Nanobody substitutions against an HTH arsR-type domain-containing protein from Thermoprotei

The starting design was a 126-residue nanobody (VHH) that sat with all three CDR loops against a mostly helical face of the target, an HTH arsR-type domain-containing protein from Thermoprotei. All structures and binding effects described here were computed, and none was measured.

Target sequence: MGRPADADQYVRVLRLLVNTLKDDVRVSLLVELATQGPCSLHSLSRRLGVGHRKVGRALKQLESLGVIRVHSITAGGGRKYKFYSVDEAVGSVLREALKSSHTPT

Starting design: QVQLVESGGGLVQAGGSLRLSCAVSGRTLRVYSMGWFRQAPGKEREFVAGINLLSGKTYVADSAKGRFTISRDNAKNSVYLQMDSLKPEDTALYYCAAGRRINVSRARRPEDYDYWGQGTQVTVSS

Predicted starting complex, target first:
């Protein structure tokens, strides 16, 4: 029996996930990021078959909720690359929940 | 990693009905959509119907619109194709397919799907 120091964070994350799960684009983006790791907008758009604008809008919504993070990396030659990842606390909760979903509804 | 097993095919007279089933198992976490395709001898695989497993939205090809209905049963991990008013032109090997594309109205090519069943034969006599 443990009472982890982040119990309040766990409940907060669950509430955020409930709101996210009402939208198929947001759900699929989260599942991709949680299971496949950091991705670009282009990769997510191609993978899910959803237009760039719609994916971008959904990513902004997830970022504003604190569910994902946006990163920029400057490569040689000064070119910037933007990618998205699931927030670590959210990712931990989501991956734990997804362990039991190999037989989905 | 994802297994799809079709059933329910058979012989039926024109005007009749059949219900195809597709049982889904394995690592289905990233399966966001499923579809039915068919292939008549000497022809390429043709999209019949698709369903978004997250929203429940469906899309049916024009050749089957009004006659075929795709649905899902989450409790049985199955997807169905109800085929009514069957015509001899519907004779084909019917395949269940699964993939990651969520916009089923735009996921109509075989390459839009990652996993395939082995097919079930539907034969419609005149």

Residues are numbered sequentially along each chain, without an antibody numbering scheme. In CDR1, binder L29 lay against target V31 and L98. Binder R30 formed a salt bridge with target E32 and a hydrogen bond to Q36, while lying near the like charge of R47. Binder Y32 nestled among target S28, V31, E32 and L48 and hydrogen-bonded to E32.

CDR2 gathered around target D24, with binder N52 hydrogen-bonding to it, S55 resting against it, and L54 touching both it and target V27. In CDR3, binder R100 leaned on the similarly charged target R47, and binder R101 covered target L48 and G49. Binder I102 contacted target D24, V25 and V50, and its backbone hydrogen-bonded to that of L48. This design was the first incumbent, meaning the best so far, on which the next step was built and against which it was judged.

1. R27K with L29Y, both in CDR1, ranked better than the starting design and became the incumbent. Binder position 27 only grazed target H102, whether as arginine or lysine. At 29, tyrosine kept the contact with target L98 and exchanged V31 for T35. The larger ring may have suited this mostly nonpolar patch, but neither substitution was made alone, so the gain belonged to the pair.

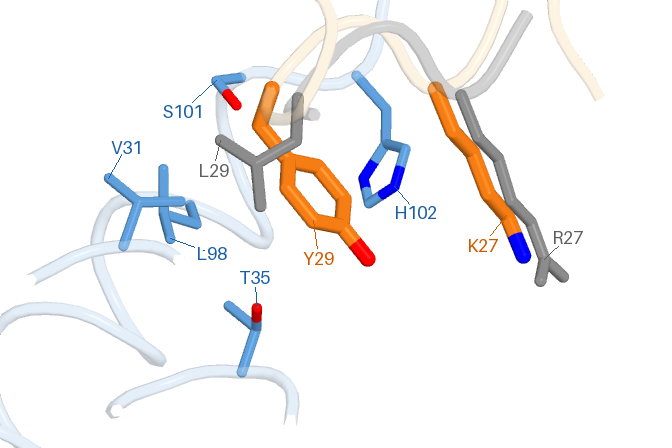
Binder L29Y and R27K beside target V31, T35, L98 and H102, with old side chains gray, new ones orange and target residues blue. In every panel, a dashed line is a polar contact in that particular model; the text follows the consensus of the predictions, so the two can differ.

2. Y32I in CDR1 with S55N in CDR2 came out far behind in the prediction and was dropped. Binder Y32 had fitted against target S28, V31, E32 and L48, and binder S55 against target D24. The variant could not be placed reliably, so its contacts were unknown. Isoleucine lacks both the ring and the hydroxyl of tyrosine, a plausible cause, although S55N may also have contributed.

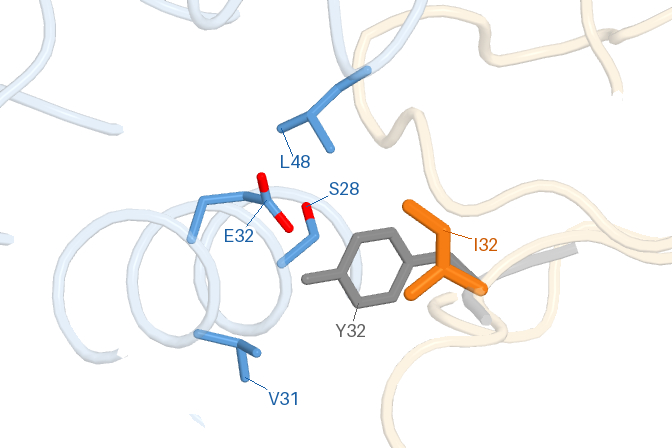
Binder Y32I laid onto the earlier design's pose, with target S28, V31, E32 and L48.

3. K27R in CDR1 with R101I in CDR3 was inferior by the score, and the incumbent stayed. The restored binder R27 hydrogen-bonded to the backbone of target L98, and binder S25 gained contact with target T105. Binder I101 kept target L48 but lost G49. A short, branched side chain may have fitted this helix end less well than a long, flexible one, though the two effects were not separated. The added contacts did not make a better design.

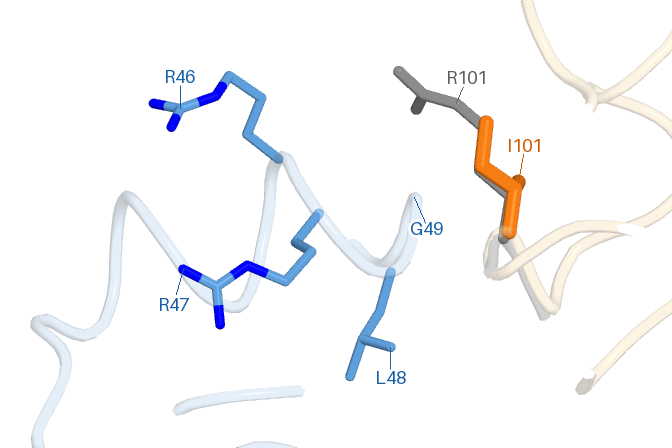
Binder R101I beside target R46, R47, L48 and G49.

4. S55T, alone in CDR2, was computed to be strongly unfavorable and was discarded. Threonine touched target D24 as serine had, while over in CDR3 binder R101 lost its contact with target L48. The extra methyl group may have disturbed how the loops seated, but the contacts did not explain so large a penalty.

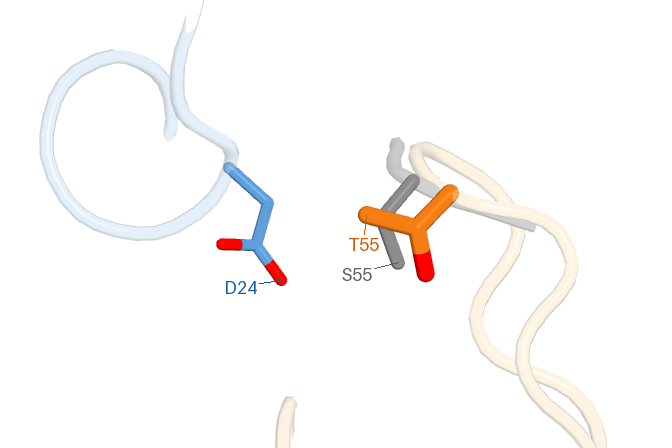
Binder S55T next to target D24.

5. R30Q with Y32N, both in CDR1, ranked far worse and was not kept. No dependable binding arrangement emerged. Both original binder residues had engaged target E32, R30 through a salt bridge and Y32 through a hydrogen bond. Glutamine carries no charge, and asparagine is too small to cover the helical surface as tyrosine did, so either loss or both could have been responsible.

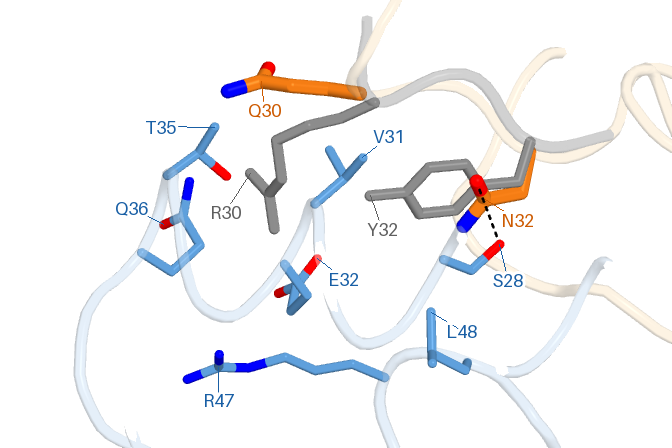
Binder Y32N and R30Q among target S28, V31, E32, Q36, R47 and L48.

6. N52S in CDR2 with R101L in CDR3 was far inferior by the score, leaving the incumbent in place. Binder N52 had hydrogen-bonded to target D24, and binder R101 had lain over target L48 and G49. The variant's position on the target was uncertain. Serine may have been too short to reach the aspartate, but its effect could not be told apart from that of the leucine.

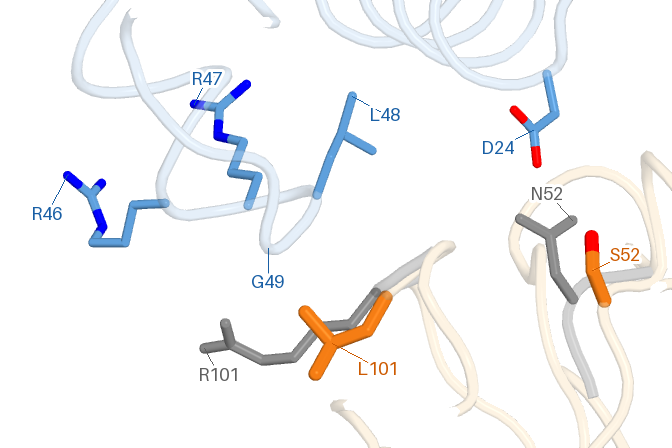
Binder R101L and N52S with target D24, R46, R47, L48 and G49.

7. Y29L with Y32N, both in CDR1, came out far behind in the prediction and was set aside. There was no trustworthy complex in which to follow the former contacts of binder Y29 with target T35 and L98, or of binder Y32 around target E32. Leucine at 29 had been accommodated in the starting design, so suspicion fell mainly on Y32N, which this variant shared with step 5.

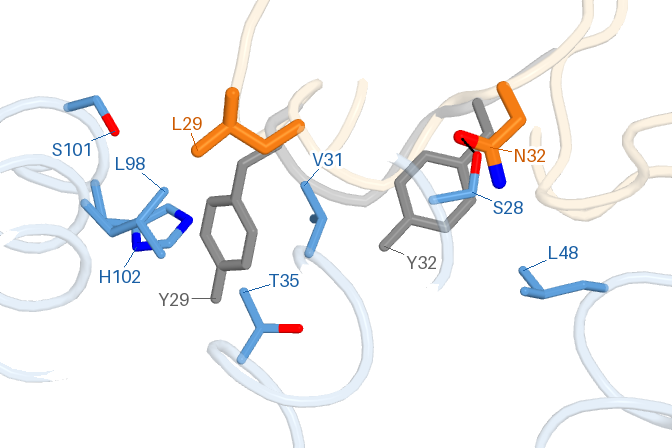
Binder Y29L and Y32N near target S28, V31, T35, L48 and L98.

8. I102L in CDR3 was computed to be favorable and joined K27 and Y29 in the incumbent. Leucine retained the contacts with target D24, V25 and V50 and the backbone hydrogen bond with L48, and it also reached target S28. The two side chains have the same size and similar hydrophobicity, so the gain probably came from shape: leucine branches one carbon farther from the backbone and appeared to fill this site more fully.

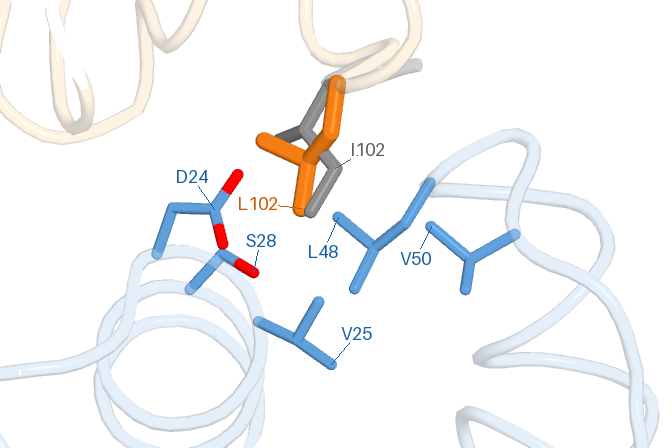
Binder I102L among target D24, V25, S28, L48 and V50.

9. L102Y, at the same CDR3 position, ranked far worse, and leucine was retained. Where binder L102 had fitted among target D24, V25, S28 and V50, the tyrosine variant gave no reliable placement. The likely reading was that a site suited to an aliphatic side chain had no room for a long, rigid ring with a polar tip.

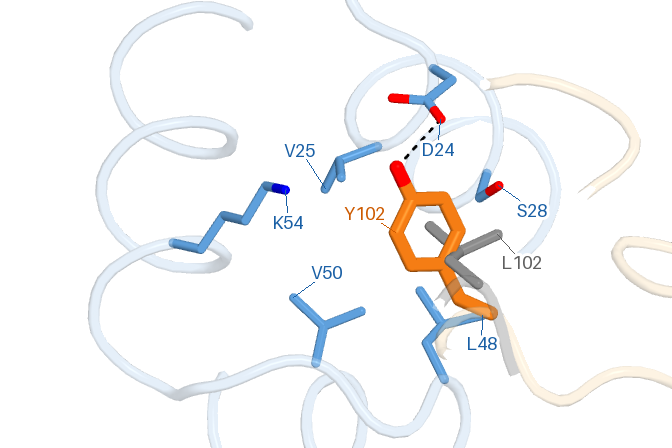
Binder L102Y with target D24, V25, S28, L48, V50 and K54.

10. N52H in CDR2 was far inferior by the score and was rejected. Histidine still touched target D24 but lost the hydrogen bond that asparagine had made, and the nanobody shifted. The hydrogen bonds from binder R30 to target Q36 and from binder framework residue N77 to target T103 disappeared. Binder R100 also moved clear of the like charge of target R47, without rescuing the design. The bulkier ring seemed to have unsettled the interface well beyond its own site.

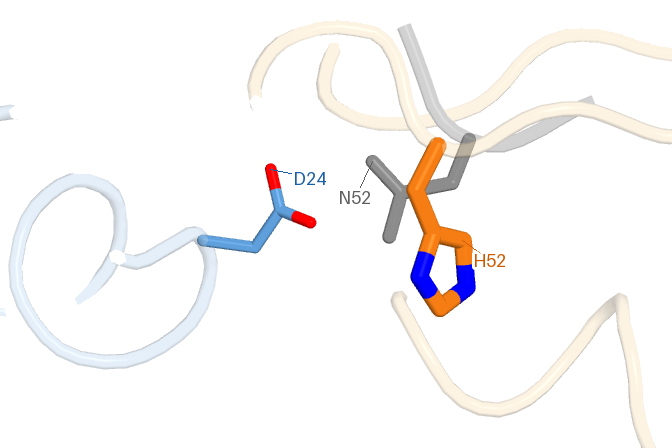
Binder N52H next to target D24.

11. S55H in CDR2 was computed to be strongly unfavorable, so serine stayed. Histidine kept the contact with target D24 and even added a hydrogen bond to it. However, binder R30 lost its hydrogen bond to target Q36, and binder R101 came away from target L48. Together with step 4, this suggested that extra bulk at 55 was accommodated at the expense of the other loops.

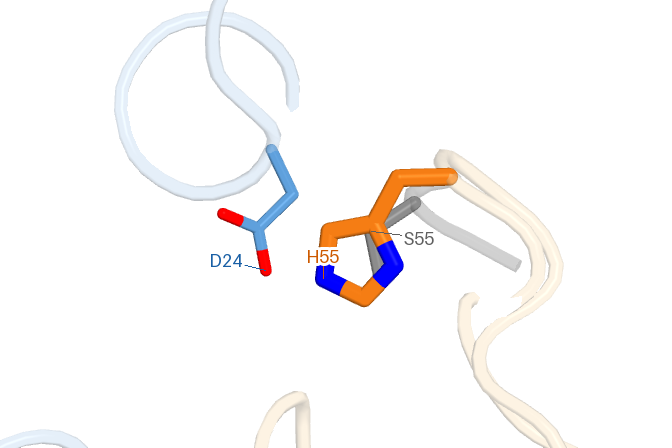
Binder S55H next to target D24.

12. N52D in CDR2 with L102Y in CDR3 ranked far worse, and neither was carried forward. The variant had no credible docked arrangement. L102Y alone had already produced such a result, so little could be learned about N52D. Replacing the amide that hydrogen-bonded to target D24 with another carboxylate would be expected to cause repulsion, but this step did not establish that.

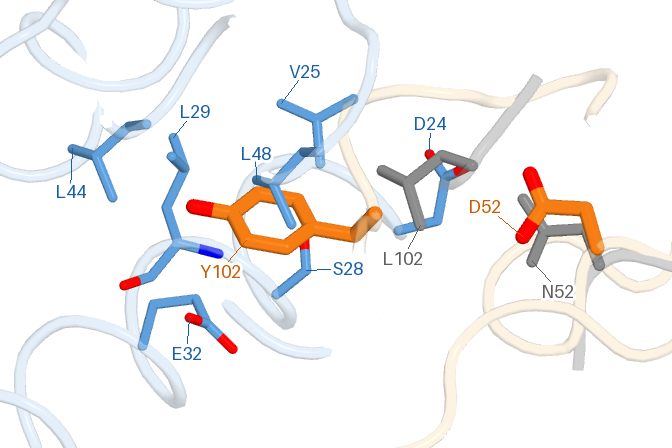
Binder L102Y and N52D laid onto the earlier design's pose, with target D24, V25, S28, L29, E32, L44 and L48.

13. Y32L, alone in CDR1, came out far behind in the prediction and was dropped. Without the tyrosine that had spanned target S28, V31, E32 and L48, the nanobody could not be positioned with confidence. This isolated the importance of binder Y32, which steps 2, 5 and 7 had only implied. Hydrophobicity was apparently not enough, and the flat ring, its hydrogen bond to target E32, or both seemed necessary.

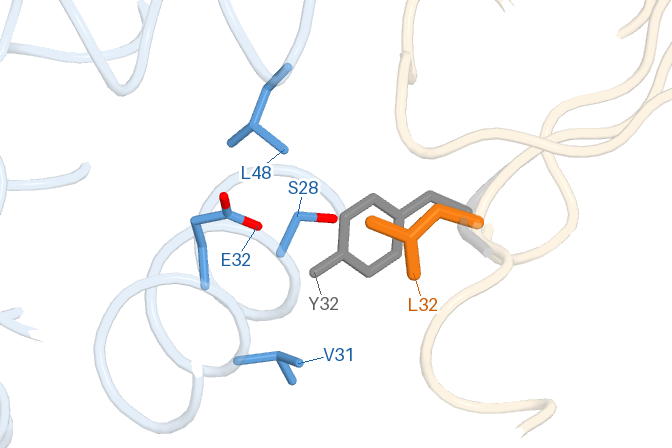
Binder Y32L among target S28, V31, E32 and L48.

14. Y29F in CDR1 with L54Y in CDR2 was far inferior by the score, and the incumbent held. Binder F29 still met target T35 and L98, and binder Y54 still met target D24 and V27. Elsewhere, binder S55 lost target D24 and binder R101 lost target L48. Crowding by the larger residue at 54 was a reasonable guess, since its neighbor lost contact, but the missing hydroxyl at 29 could not be excluded.

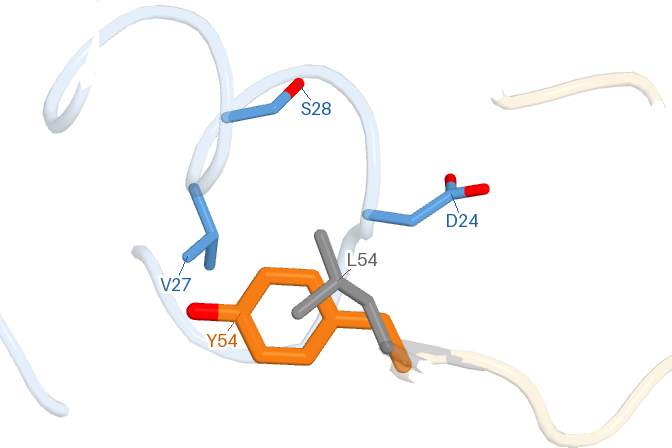
Binder L54Y beside target D24, V27 and S28.

15. R100Q with R101K, both in CDR3, came out ahead in the prediction and gave a new incumbent. Binder Q100 stayed against target R47 without the like-charge pairing and gained a hydrogen bond to target E32. At 101, arginine's contact with target L48 gave way to a hydrogen bond from lysine to the backbone of target R46. A neutral amide plausibly suited a spot flanked by both a basic and an acidic residue, although this step alone could not divide the credit.

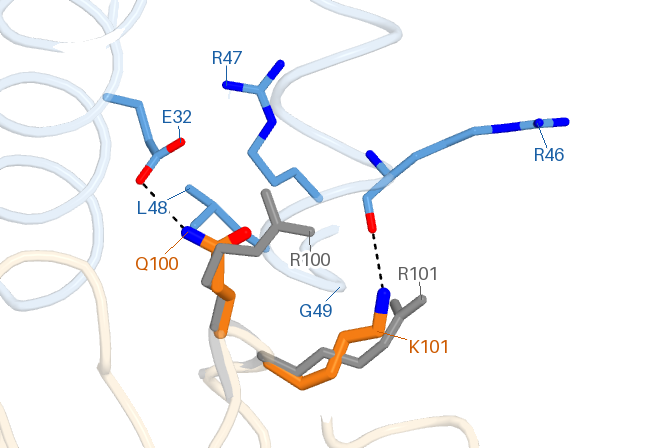
Binder R101K and R100Q with target E32, R46, R47, L48 and G49.

16. K101R, a reversion in CDR3, ranked about the same, so lysine remained. Arginine gave up the hydrogen bond to the backbone of target R46 and returned to target L48, apparently an even trade. Because this variant still carried Q100, it pointed to R100Q as the main source of the gain in step 15.

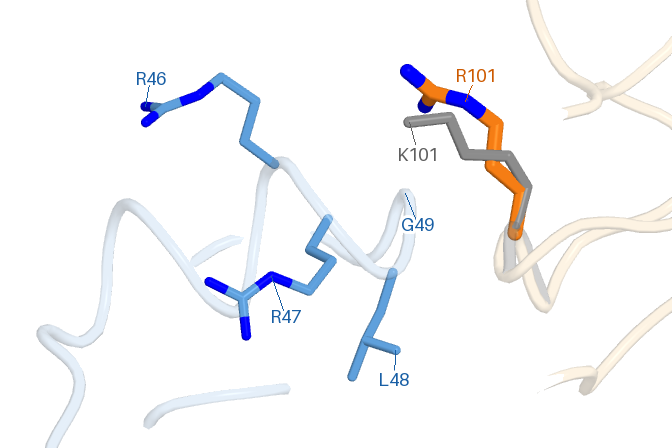
Binder K101R beside target R46, R47, L48 and G49.

17. Y29T in CDR1 was computed to be roughly neutral, and the incumbent kept its tyrosine. Threonine held on to target L98 but no longer reached T35. Neither an aromatic ring nor the T35 contact therefore seemed essential in this background, which argued for caution in attributing the gain of step 1 to the size of tyrosine.

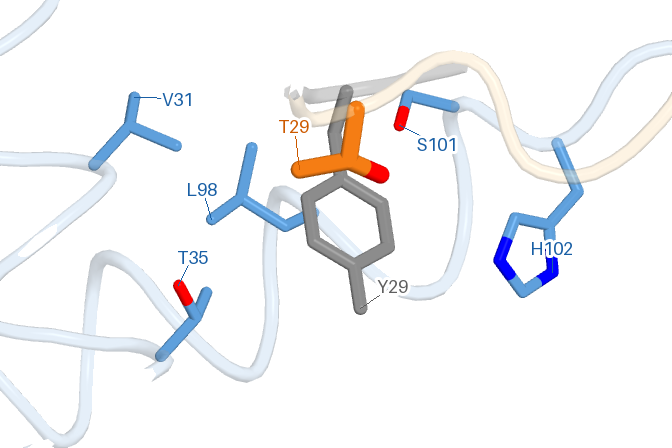
Binder Y29T near target V31, T35, L98, S101 and H102.

18. T28I in CDR1 with K101G in CDR3 ranked worse and was not adopted. Binder position 28 made only glancing contact with target T103, before and after. Binder G101 lost the hydrogen bond to the backbone of target R46 and merely brushed R47 and L48. Removing that side chain, and perhaps loosening the loop, was the likelier cause, though it was not tested alone.

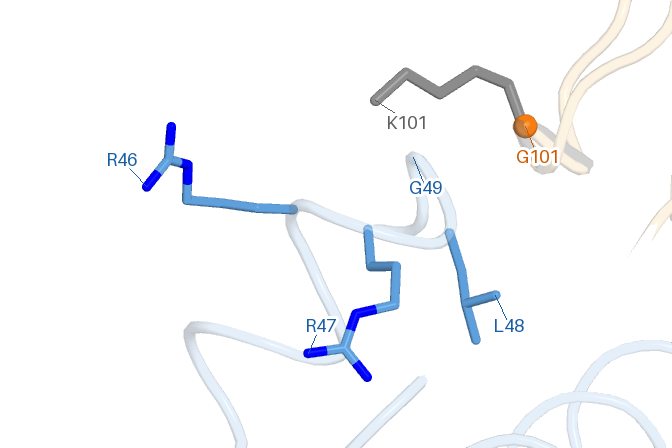
Binder K101G beside target R46, R47, L48 and G49.

The best design overall was the incumbent from step 15, which carried R27K, L29Y, R100Q, R101K and I102L. It ranked far better than the starting design, and its interface was predicted with confidence.

Final design: QVQLVESGGGLVQAGGSLRLSCAVSGKTYRVYSMGWFRQAPGKEREFVAGINLLSGKTYVADSAKGRFTISRDNAKNSVYLQMDSLKPEDTALYYCAAGQKLNVSRARRPEDYDYWGQGTQVTVSS

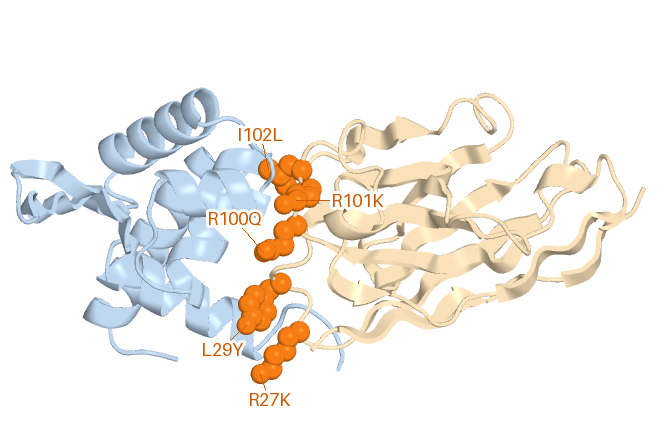
The whole final complex, with the target pale blue, the binder pale orange and side chains that differ from the start as orange spheres.

The predictions favored a binder that covered the target helix from D24 to Q36 and the neighboring stretch from R46 to V50. On the binder, the clearest preferences were tyrosine at 32, lying across the helical surface and hydrogen-bonding to target E32; leucine at 102, filling the site beside target V25, S28 and V50; and neutral, polar glutamine at 100, between target E32 and R47. Around target D24 they favored a compact CDR2, with the amide of N52 as a hydrogen-bond donor and a small serine at 55. Binder R30, with its salt bridge to target E32, and the aliphatic L54 were also retained, though each was changed only in a pair. There was more latitude at binder 29, where tyrosine and threonine ranked alike, and at 101, where either long basic side chain served.

The predictions argued against an aliphatic or small polar replacement for binder Y32, a tyrosine ring at 102, added bulk at 52 or 55, and a positive charge at 100 beside target R47. Less certainly, they disfavored an aromatic residue at 54 and an aliphatic residue or glycine at 101. They also gave no reason to accept a new hydrogen bond at the cost of established contacts in the other loops.